Interface mutations in a minibinder against a xylose isomerase-like TIM barrel protein

The target is a xylose isomerase-like TIM barrel domain-containing protein from Gammaproteobacteria, possibly one domain of it: MPEPHRRLDQSRPGRYPRRGRGDREYGGPGHQPGWRFEHLAEIIEQVDDKSRVGVCIDTCHAFAAGYDLRTPEACTATLDEFGKVVGFDYLRGMHLNDAKSEFASRVDRHHSLGRGNIGLDAFTTIMRDPRIDEIPLVLETIEPEIWAEEIAWLRAQAANE

The starting minibinder has 63 residues: MKYKGIGPTIEIIGTKEQAEQFIKIAERVLPNYDLRIGRKDFYPLEEDEEDSLVSIRIENPIN

Predicted structure:
Amino acid sequence: MPEPHRRLDQSRPGRYPRRGRGDREYGGPGHQPGWRFEHLAEIIEQVDDKSRVGVCIDTCHAFAAGYDLRTPEACTATLDEFGKVVGFDYLRGMHLNDAKSEFASRVDRHHSLGRGNIGLDAFTTIMRDPRIDEIPLVLETIEPEIWAEEIAWLRAQAANE
Amino acid sequence: MKYKGIGPTIEIIGTKEQAEQFIKIAERVLPNYDLRIGRKDFYPLEEDEEDSLVSIRIENPIN
Repeated sequence: MPEPHRRLDQSRPGRYPRRGRGDREYGGPGHQPGWRFEHLAEIIEQVDDKSRVGVCIDTCHAFAAGYDLRTPEACTATLDEFGKVVGFDYLRGMHLNDAKSEFASRVDRHHSLGRGNIGLDAFTTIMRDPRIDEIPLVLETIEPEIWAEEIAWLRAQAANE
Repeated sequence: MKYKGIGPTIEIIGTKEQAEQFIKIAERVLPNYDLRIGRKDFYPLEEDEEDSLVSIRIENPIN
């Protein structure tokens, strides 16, 4: 069932008045990514009762933030990094979406599985990773007429190795 | 122009005080990020149950 509105009052005075100075980017091969897994870990570290905390990751959002998924090896490395930095005990859900947007673009544009810039190998890798077996996986892809095919394909990936 | 990337969601289920603490922690860790904060209160099924859910979505900063 869809949840009611999630928006709450944003009147806190913490809005930063001056512009960020992210211009000293560490660009490895590109721009500094947006959010990082370390941000989640820092929040979790400070929570007293960590048993009540959970995280949801969207594949398109992670790709846009600079976590590569485009090969089985890249996807495994991203999942391994999530496990090392945050831990799969905190992963409570994933949204599976391909991306119209580019790697590390910081732009969130979903696409249907296999029709975007991530590609199908990511989703096969995810469906076969035993660390993800017990969590909800949700599509938010953009072509409703093929959702049944996408779901069937994902289920087939989990069954076939 | 100018799309912000939408990031991950991090959530807590706890007492009202735990929910408020969670929000303050996130704001302290991420002072330069937009945070979309949602809260839902549930009817308790048992007297001891925690009945506040806070969802925080982390968005990229906009330059």

The site combines a target strand around G54 and C56 with a target helix that carries H39, L40, E42, I43 and Q46. The binder's first strand pairs with the target backbone, T9, E11 and I13 hydrogen bonding to target C56, G54 and R52, respectively. Binder P8, I10, F22 and I25 cover a hydrophobic surface that includes target W35, L40, I43, V47 and V53, while the end of the binder's first helix meets target H39 and E42.

Nothing here is measured in a laboratory: the structures are predicted, and each effect is judged from the computed interface. Each mutant is made from and compared with the working design, the best one up to that point. Residues belong to the binder unless marked as the target's.

The first mutant changes Y to T at position 3, F to R at position 22 and G to I at position 38. Loop residue Y3 rests on target V107 and R109, helical F22 covers target I43, V47 and V53, and G38 in the second strand grazes target L8. Predicted affinity is far lower. R22 forms a salt bridge with target D48 and contacts target V47 and R52, but leaves target I43 and V53; T3 and I38 make no lasting contact. The new polar interactions may be poor compensation for lost hydrophobic cover, although no mutation is isolated.

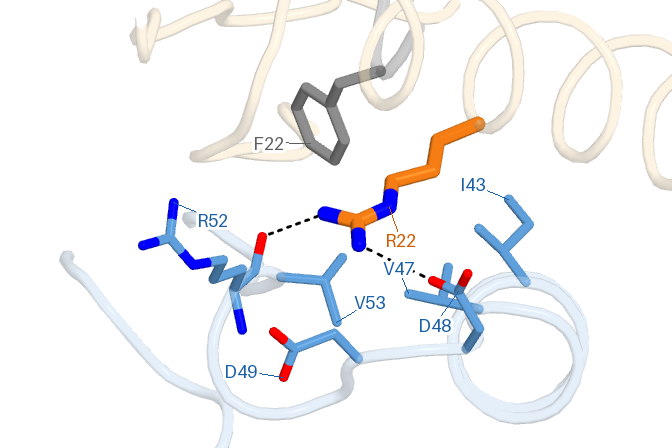
F to R at position 22, with the old side chain gray, the new one orange, and target residues including I43, V47, D48 and R52 blue. Only one of the repeated predictions is pictured each time, with dashes for its possible hydrogen bonds; the text follows the consensus of the predictions, so the two can differ.

The same Y3 and G38 are next replaced along with L30, a helix residue lying against target H39: Y to E at position 3, L to T at position 30 and G to D at position 38. The set is predicted to be harmless, but brings no gain and is not kept. The binder shifts, T30 still meets target H39, and neither acidic residue engages the target. The contacts of Y3 thus appear dispensable.

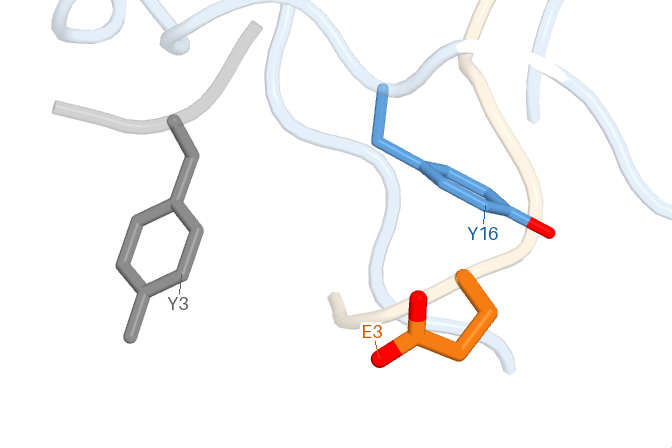
Y to E at position 3 with target Y16, the old binder laid onto the new pose.

Another mutant carries I to Q at position 6, T to W at position 9 and I to Q at position 37. Loop residue I6 contacts target H61 and D108, T9 pairs with target C56, and I37 lies outside the interface. The calculation disfavors it. Q6 gains a backbone hydrogen bond to target D108 but loses its packing there, W9 adds nothing to the strand pairing, and Q37 remains unengaged. Polarity at position 6 or bulk at position 9 could be responsible.

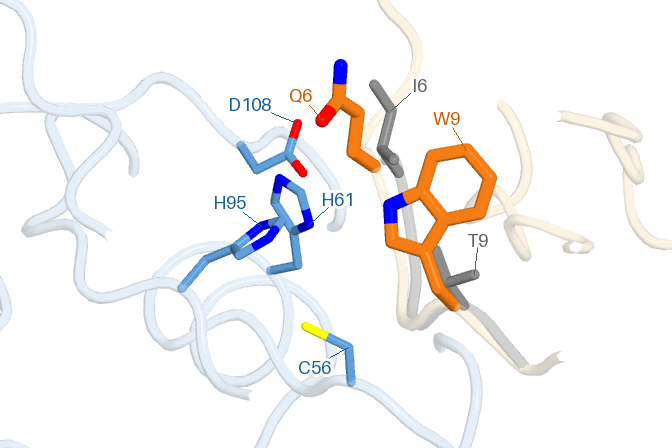
T to W at position 9 and I to Q at position 6, with target C56, H61, H95 and D108.

In the first helix, A to S at position 26 accompanies E to Y at position 27. A26 only brushes target I43, and E27 has no regular target partner. The pair is predicted to impair binding. The binder moves, but contacts at both positions are unchanged and offer no clear explanation. A hydroxyl may be unwelcome beside the nonpolar target I43.

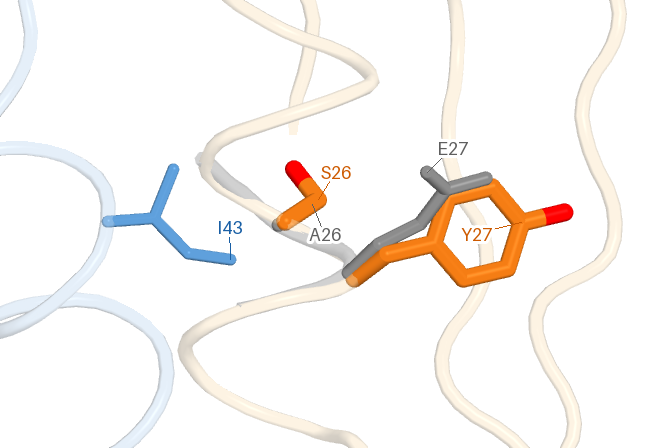
A to S at position 26 and E to Y at position 27 with target I43, the old binder laid onto the new pose.

The next mutant combines F to M at position 22, L to Y at position 30 and N to M at position 63. F22 sits on the hydrophobic patch, L30 on target H39, and terminal N63 just reaches target R19. It is strongly disfavored by the calculation. M22 keeps target I43 and V47 but not V53, and M63 is free of the target. Y30 hydrogen bonds to target H39 and meets target I43, while Y33 loses target H39. The larger residue may displace its neighbor, and methionine may fill the patch less well than a ring.

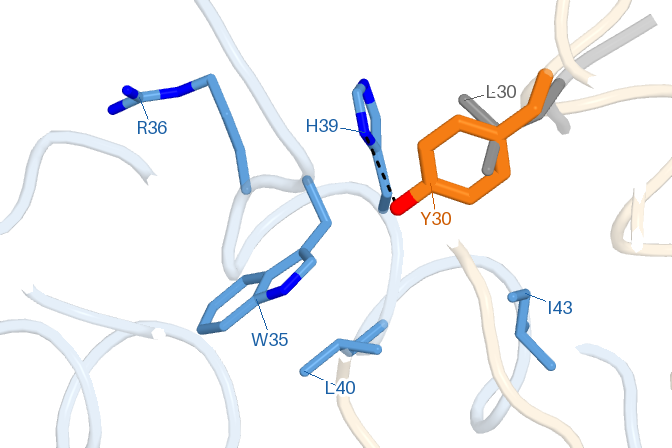
L to Y at position 30 with target W35, H39, L40 and I43, the old binder laid onto the new pose.

Y to R at position 3, L to H at position 30 and N to I at position 32 follow. Y3 contacts target V107 and R109, L30 contacts target H39, and helical N32 is uninvolved. Predicted affinity falls sharply. H30 hydrogen bonds to target H39, R3 and I32 find no partner, and I6 and G7 lose their backbone hydrogen bonds to target H61. Arginine may be repelled by the region around target R109, or a ring may again fit poorly at position 30.

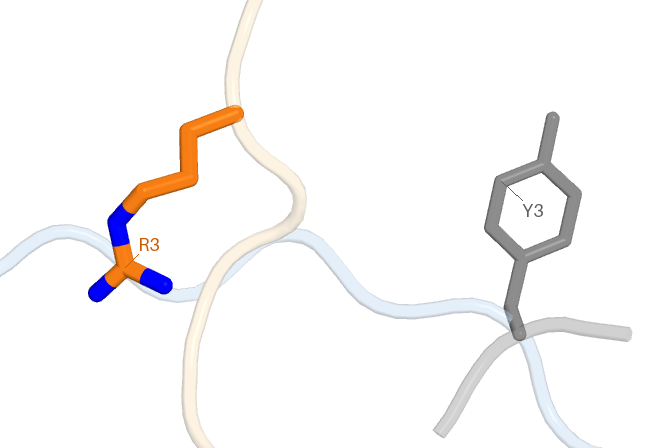
Y to R at position 3, the old binder laid onto the new pose, with no target residue near enough to draw.

The starting design then receives I to F at position 12 and N to Q at position 60. Strand residue I12 lies against target R52 and V53, and loop residue N60 against target G34 and R106. This is predicted to improve binding, and both mutations enter the working design. F12 contacts target V47 and R52, Q60 keeps the partners of N60, and the I6 backbone now bonds to target W35 instead of H61. A ring may suit the long side chain of target R52, but the two contributions cannot be separated.

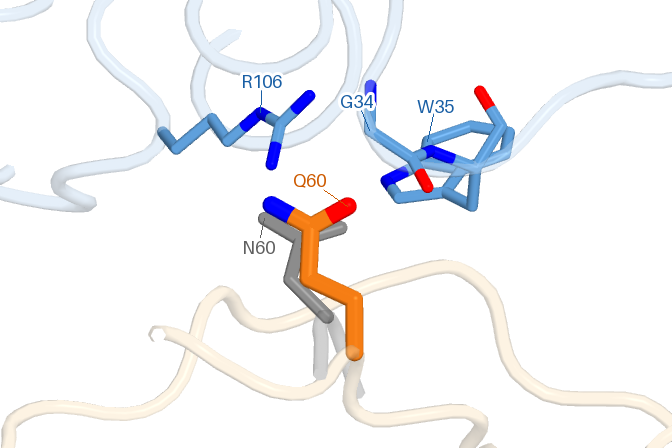
N to Q at position 60, with target G34, W35 and R106.

A single mutation, T to I at position 9, alters the strand residue paired with target C56. Predicted affinity is about the same, and threonine stays. I9 preserves the backbone hydrogen bond, probably because both side chains are beta-branched and suit a strand, and the pairing needs no hydroxyl.

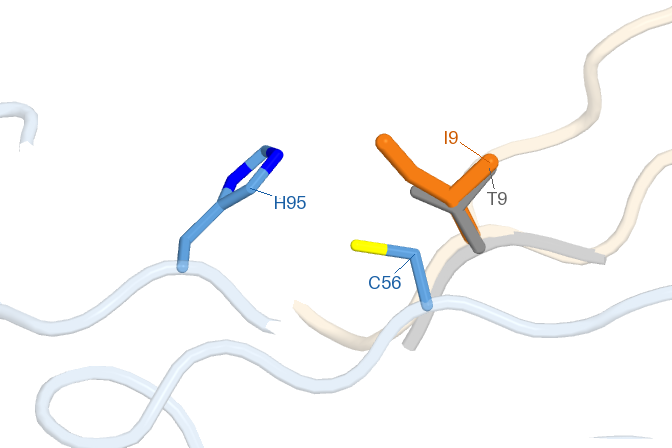
T to I at position 9 with target C56 and H95, the old binder laid onto the new pose.

Farther along that strand, E to D at position 11 shortens the residue paired with target G54. The change is predicted to be neutral and is not carried forward. D11 makes the same backbone bond despite some movement of the binder, suggesting that the length of this acidic side chain matters little.

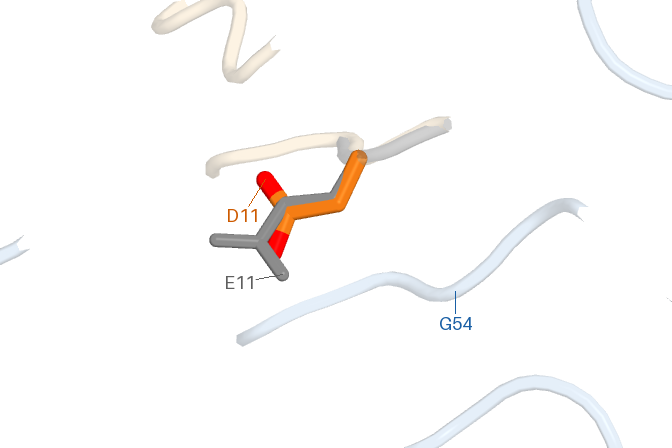
E to D at position 11 with target G54, the old binder laid onto the new pose.

R to Y at position 28 replaces a helix residue that hydrogen bonds to target Q46. Predicted affinity is higher, and Y28 joins the working design. The tyrosine only skims target Q46, but the binder resettles: Y33 now lies against target E42 and hydrogen bonds to it, and L30 reaches target I43. Meanwhile F22 leaves target I43 and V47, and I10 leaves target V53. The benefit seems indirect, perhaps coming from better seating of the helix end.

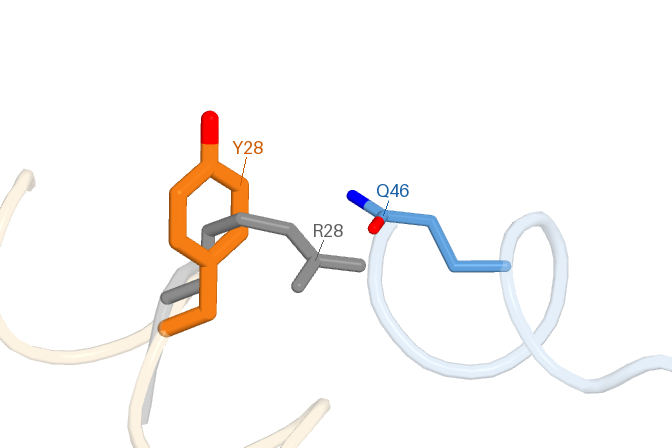
R to Y at position 28, with target Q46.

The following mutant has G to Q at position 5, V to W at position 29 and Q to I at position 60. Loop residue G5 lightly contacts target H61 and D108, helical V29 sits on target E42 and I43, and Q60 meets target G34 and now bonds to the backbone of target W35. The combination is predicted to be very harmful. Q5 reaches target V107, and W29 adds target R19 and Q46 and a hydrogen bond to target E42. I60 touches target W35, but both it and I6 lack the former hydrogen bonds there. Tryptophan may push the binder out of position, and an isoleucine side chain cannot replace the amide's bond.

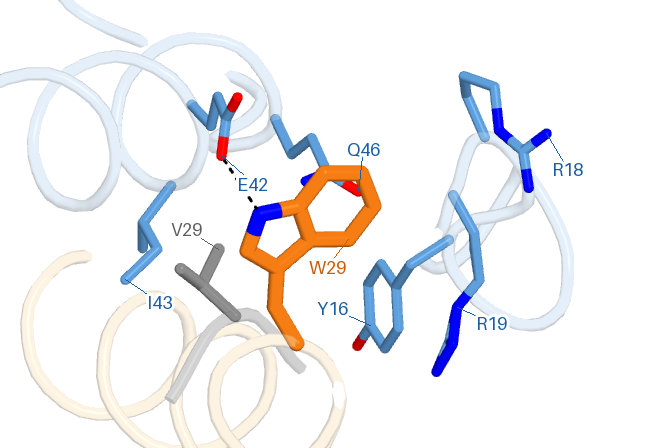
V to W at position 29 with target R19, E42, I43 and Q46, the old binder laid onto the new pose.

G to E at position 14, Q to R at position 18 and R to N at position 57 come together. Strand residue G14 and helical Q18 are marginally in contact with target R52, while R57 in the third strand hydrogen bonds to target H61. They are predicted to impair binding severely. E14 forms a salt bridge with target R52, R18 grazes target D48, and N57 disengages. F12 loses target R52, and I25 loses target I43 and V47. A side chain at position 14 may disturb nearby packing, though the lost R57 bond could also matter.

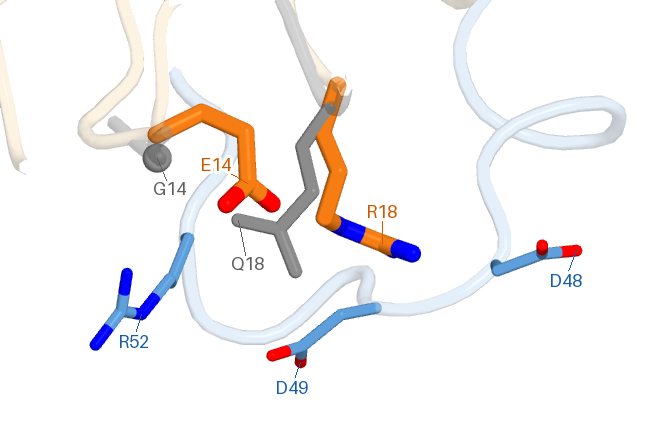
Q to R at position 18 and G to E at position 14 with target D48, D49 and R52, the old binder laid onto the new pose.

T to I at position 9 returns, now with A to V at position 26 and N to Y at position 63. T9 pairs with target C56, A26 scarcely reaches target I43, and N63 has no persistent contact. The calculation favors this mutant, which becomes the working design. I9 adds packing against target C56, V26 rests on target I43, and Y63 stays unengaged. F22 regains target I43 and V47, and I10 regains target V53, while I25 and L30 leave target I43. Since I9 alone is neutral in an earlier design, better hydrophobic filling by V26 is a plausible but unproven cause.

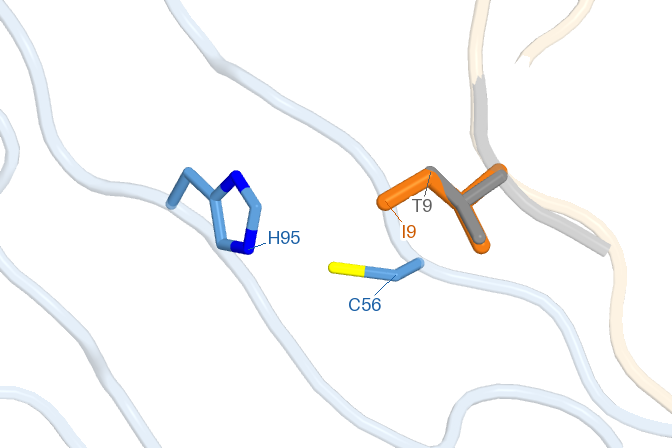
T to I at position 9 with target C56 and H95, the old binder laid onto the new pose.

D to K at position 34 reverses the charge of a loop residue that brushes target G30. Predicted affinity is lower. K34 holds no target contact and the binder shifts. The contacts do not explain the loss.

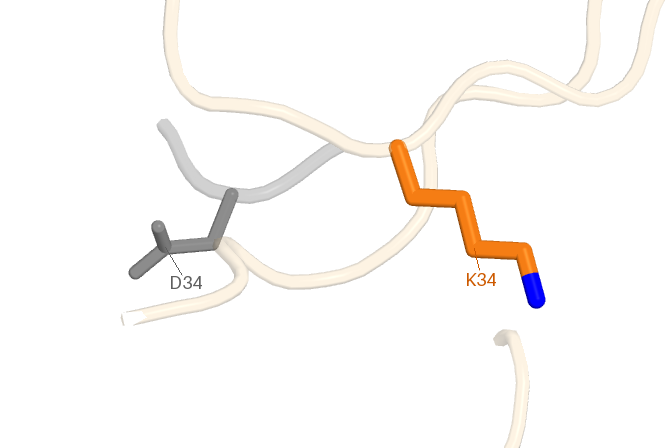
D to K at position 34, the old binder laid onto the new pose, with no target residue near enough to draw.

Y to M at position 33 changes a helix residue that lies against target H39 and E42 and hydrogen bonds to the latter. The calculation strongly disfavors it. M33 touches both residues but lacks the hydrogen bond; V29 also loses target E42, and I10 loses target L40. The rigid ring and its hydroxyl probably anchor this end of the helix in a way that flexible methionine cannot.

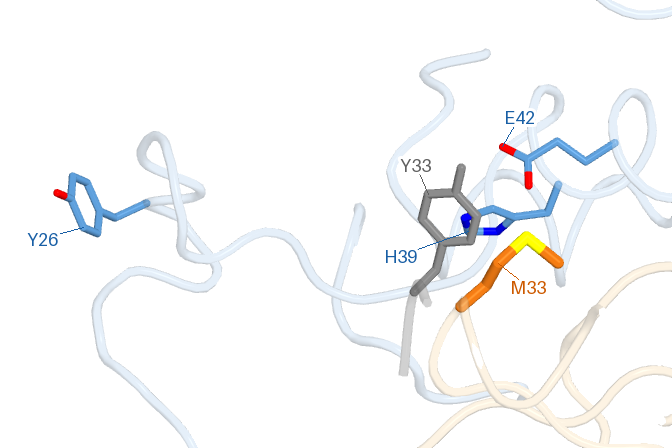
Y to M at position 33, with target Y26, H39 and E42.

G to W at position 14 revisits the strand glycine that just reaches target R52. The mutation is predicted to be very harmful. The mutant cannot be placed reliably on the target, so its contacts are unknown. Taken with the glutamate mutant, this suggests that the position has little room or needs the backbone flexibility of glycine.

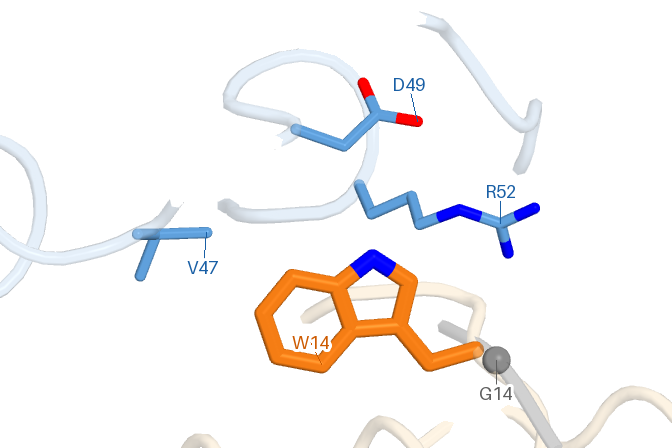
G to W at position 14 with target V47, D49 and R52, the mutant laid onto the earlier design's pose.

P to V at position 8 is paired with F to L at position 12, both in the first strand. P8 lies on target W35 and L40, and F12 on target R52. The pair is predicted to impair binding. Both new residues keep those partners, but F22 loses target I43 and V53, and R57 loses its bond to target H61. The shape of either ring may help align the rest of the interface.

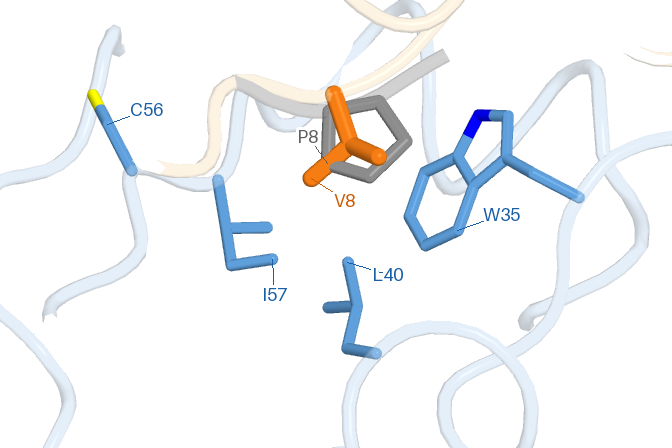
P to V at position 8, with target W35, L40, C56 and I57.

The best design overall carries T to I at position 9, I to F at position 12, A to V at position 26, R to Y at position 28, N to Q at position 60 and N to Y at position 63. Its predicted affinity is far higher than that of the start, and its interface is modelled with confidence. Its sequence is: MKYKGIGPIIEFIGTKEQAEQFIKIVEYVLPNYDLRIGRKDFYPLEEDEEDSLVSIRIEQPIY

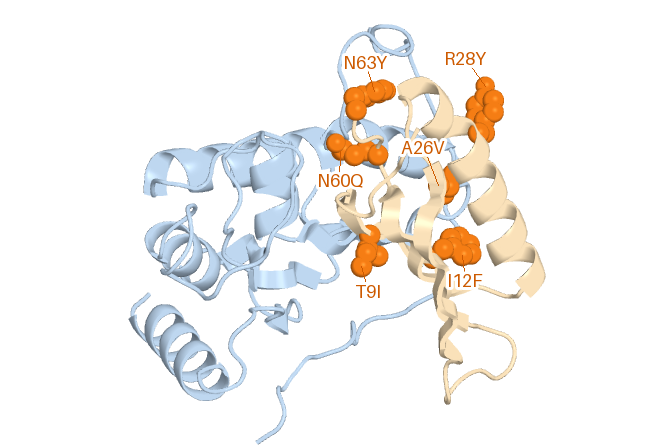
The whole final complex, with the target pale blue, the binder pale orange and side chains that differ from the start as orange spheres.

For this target, the predictions favor a binder strand whose positions 9, 11 and 13 pair with the backbone of target C56, G54 and R52. Position 9 accepts threonine or isoleucine, and position 11 either acidic residue. Around that strand they favor nonpolar side chains: P8 on target W35 and L40, and I10, F22, I25, V26 and V29 over the patch formed by target I43, V47 and V53, with F12 against target R52. At the edges, the favored design has hydrogen bonds from Y33 to target E42, R57 to target H61 and Q60 to the backbone of target W35. Single mutants support tyrosine at positions 28 and 33, glycine at 14 and aspartate over lysine at 34; the other preferences rest on combined mutations or modelled contacts.

The predictions argue against adding a large side chain at position 14 or removing the phenol at 33. Less certainly, they disfavor polar residues at 6, 22 and 26, and large rings at 9, 29 and 30. A new salt bridge or hydrogen bond is no assurance of higher predicted affinity, since several mutants gain one while losing established contacts elsewhere.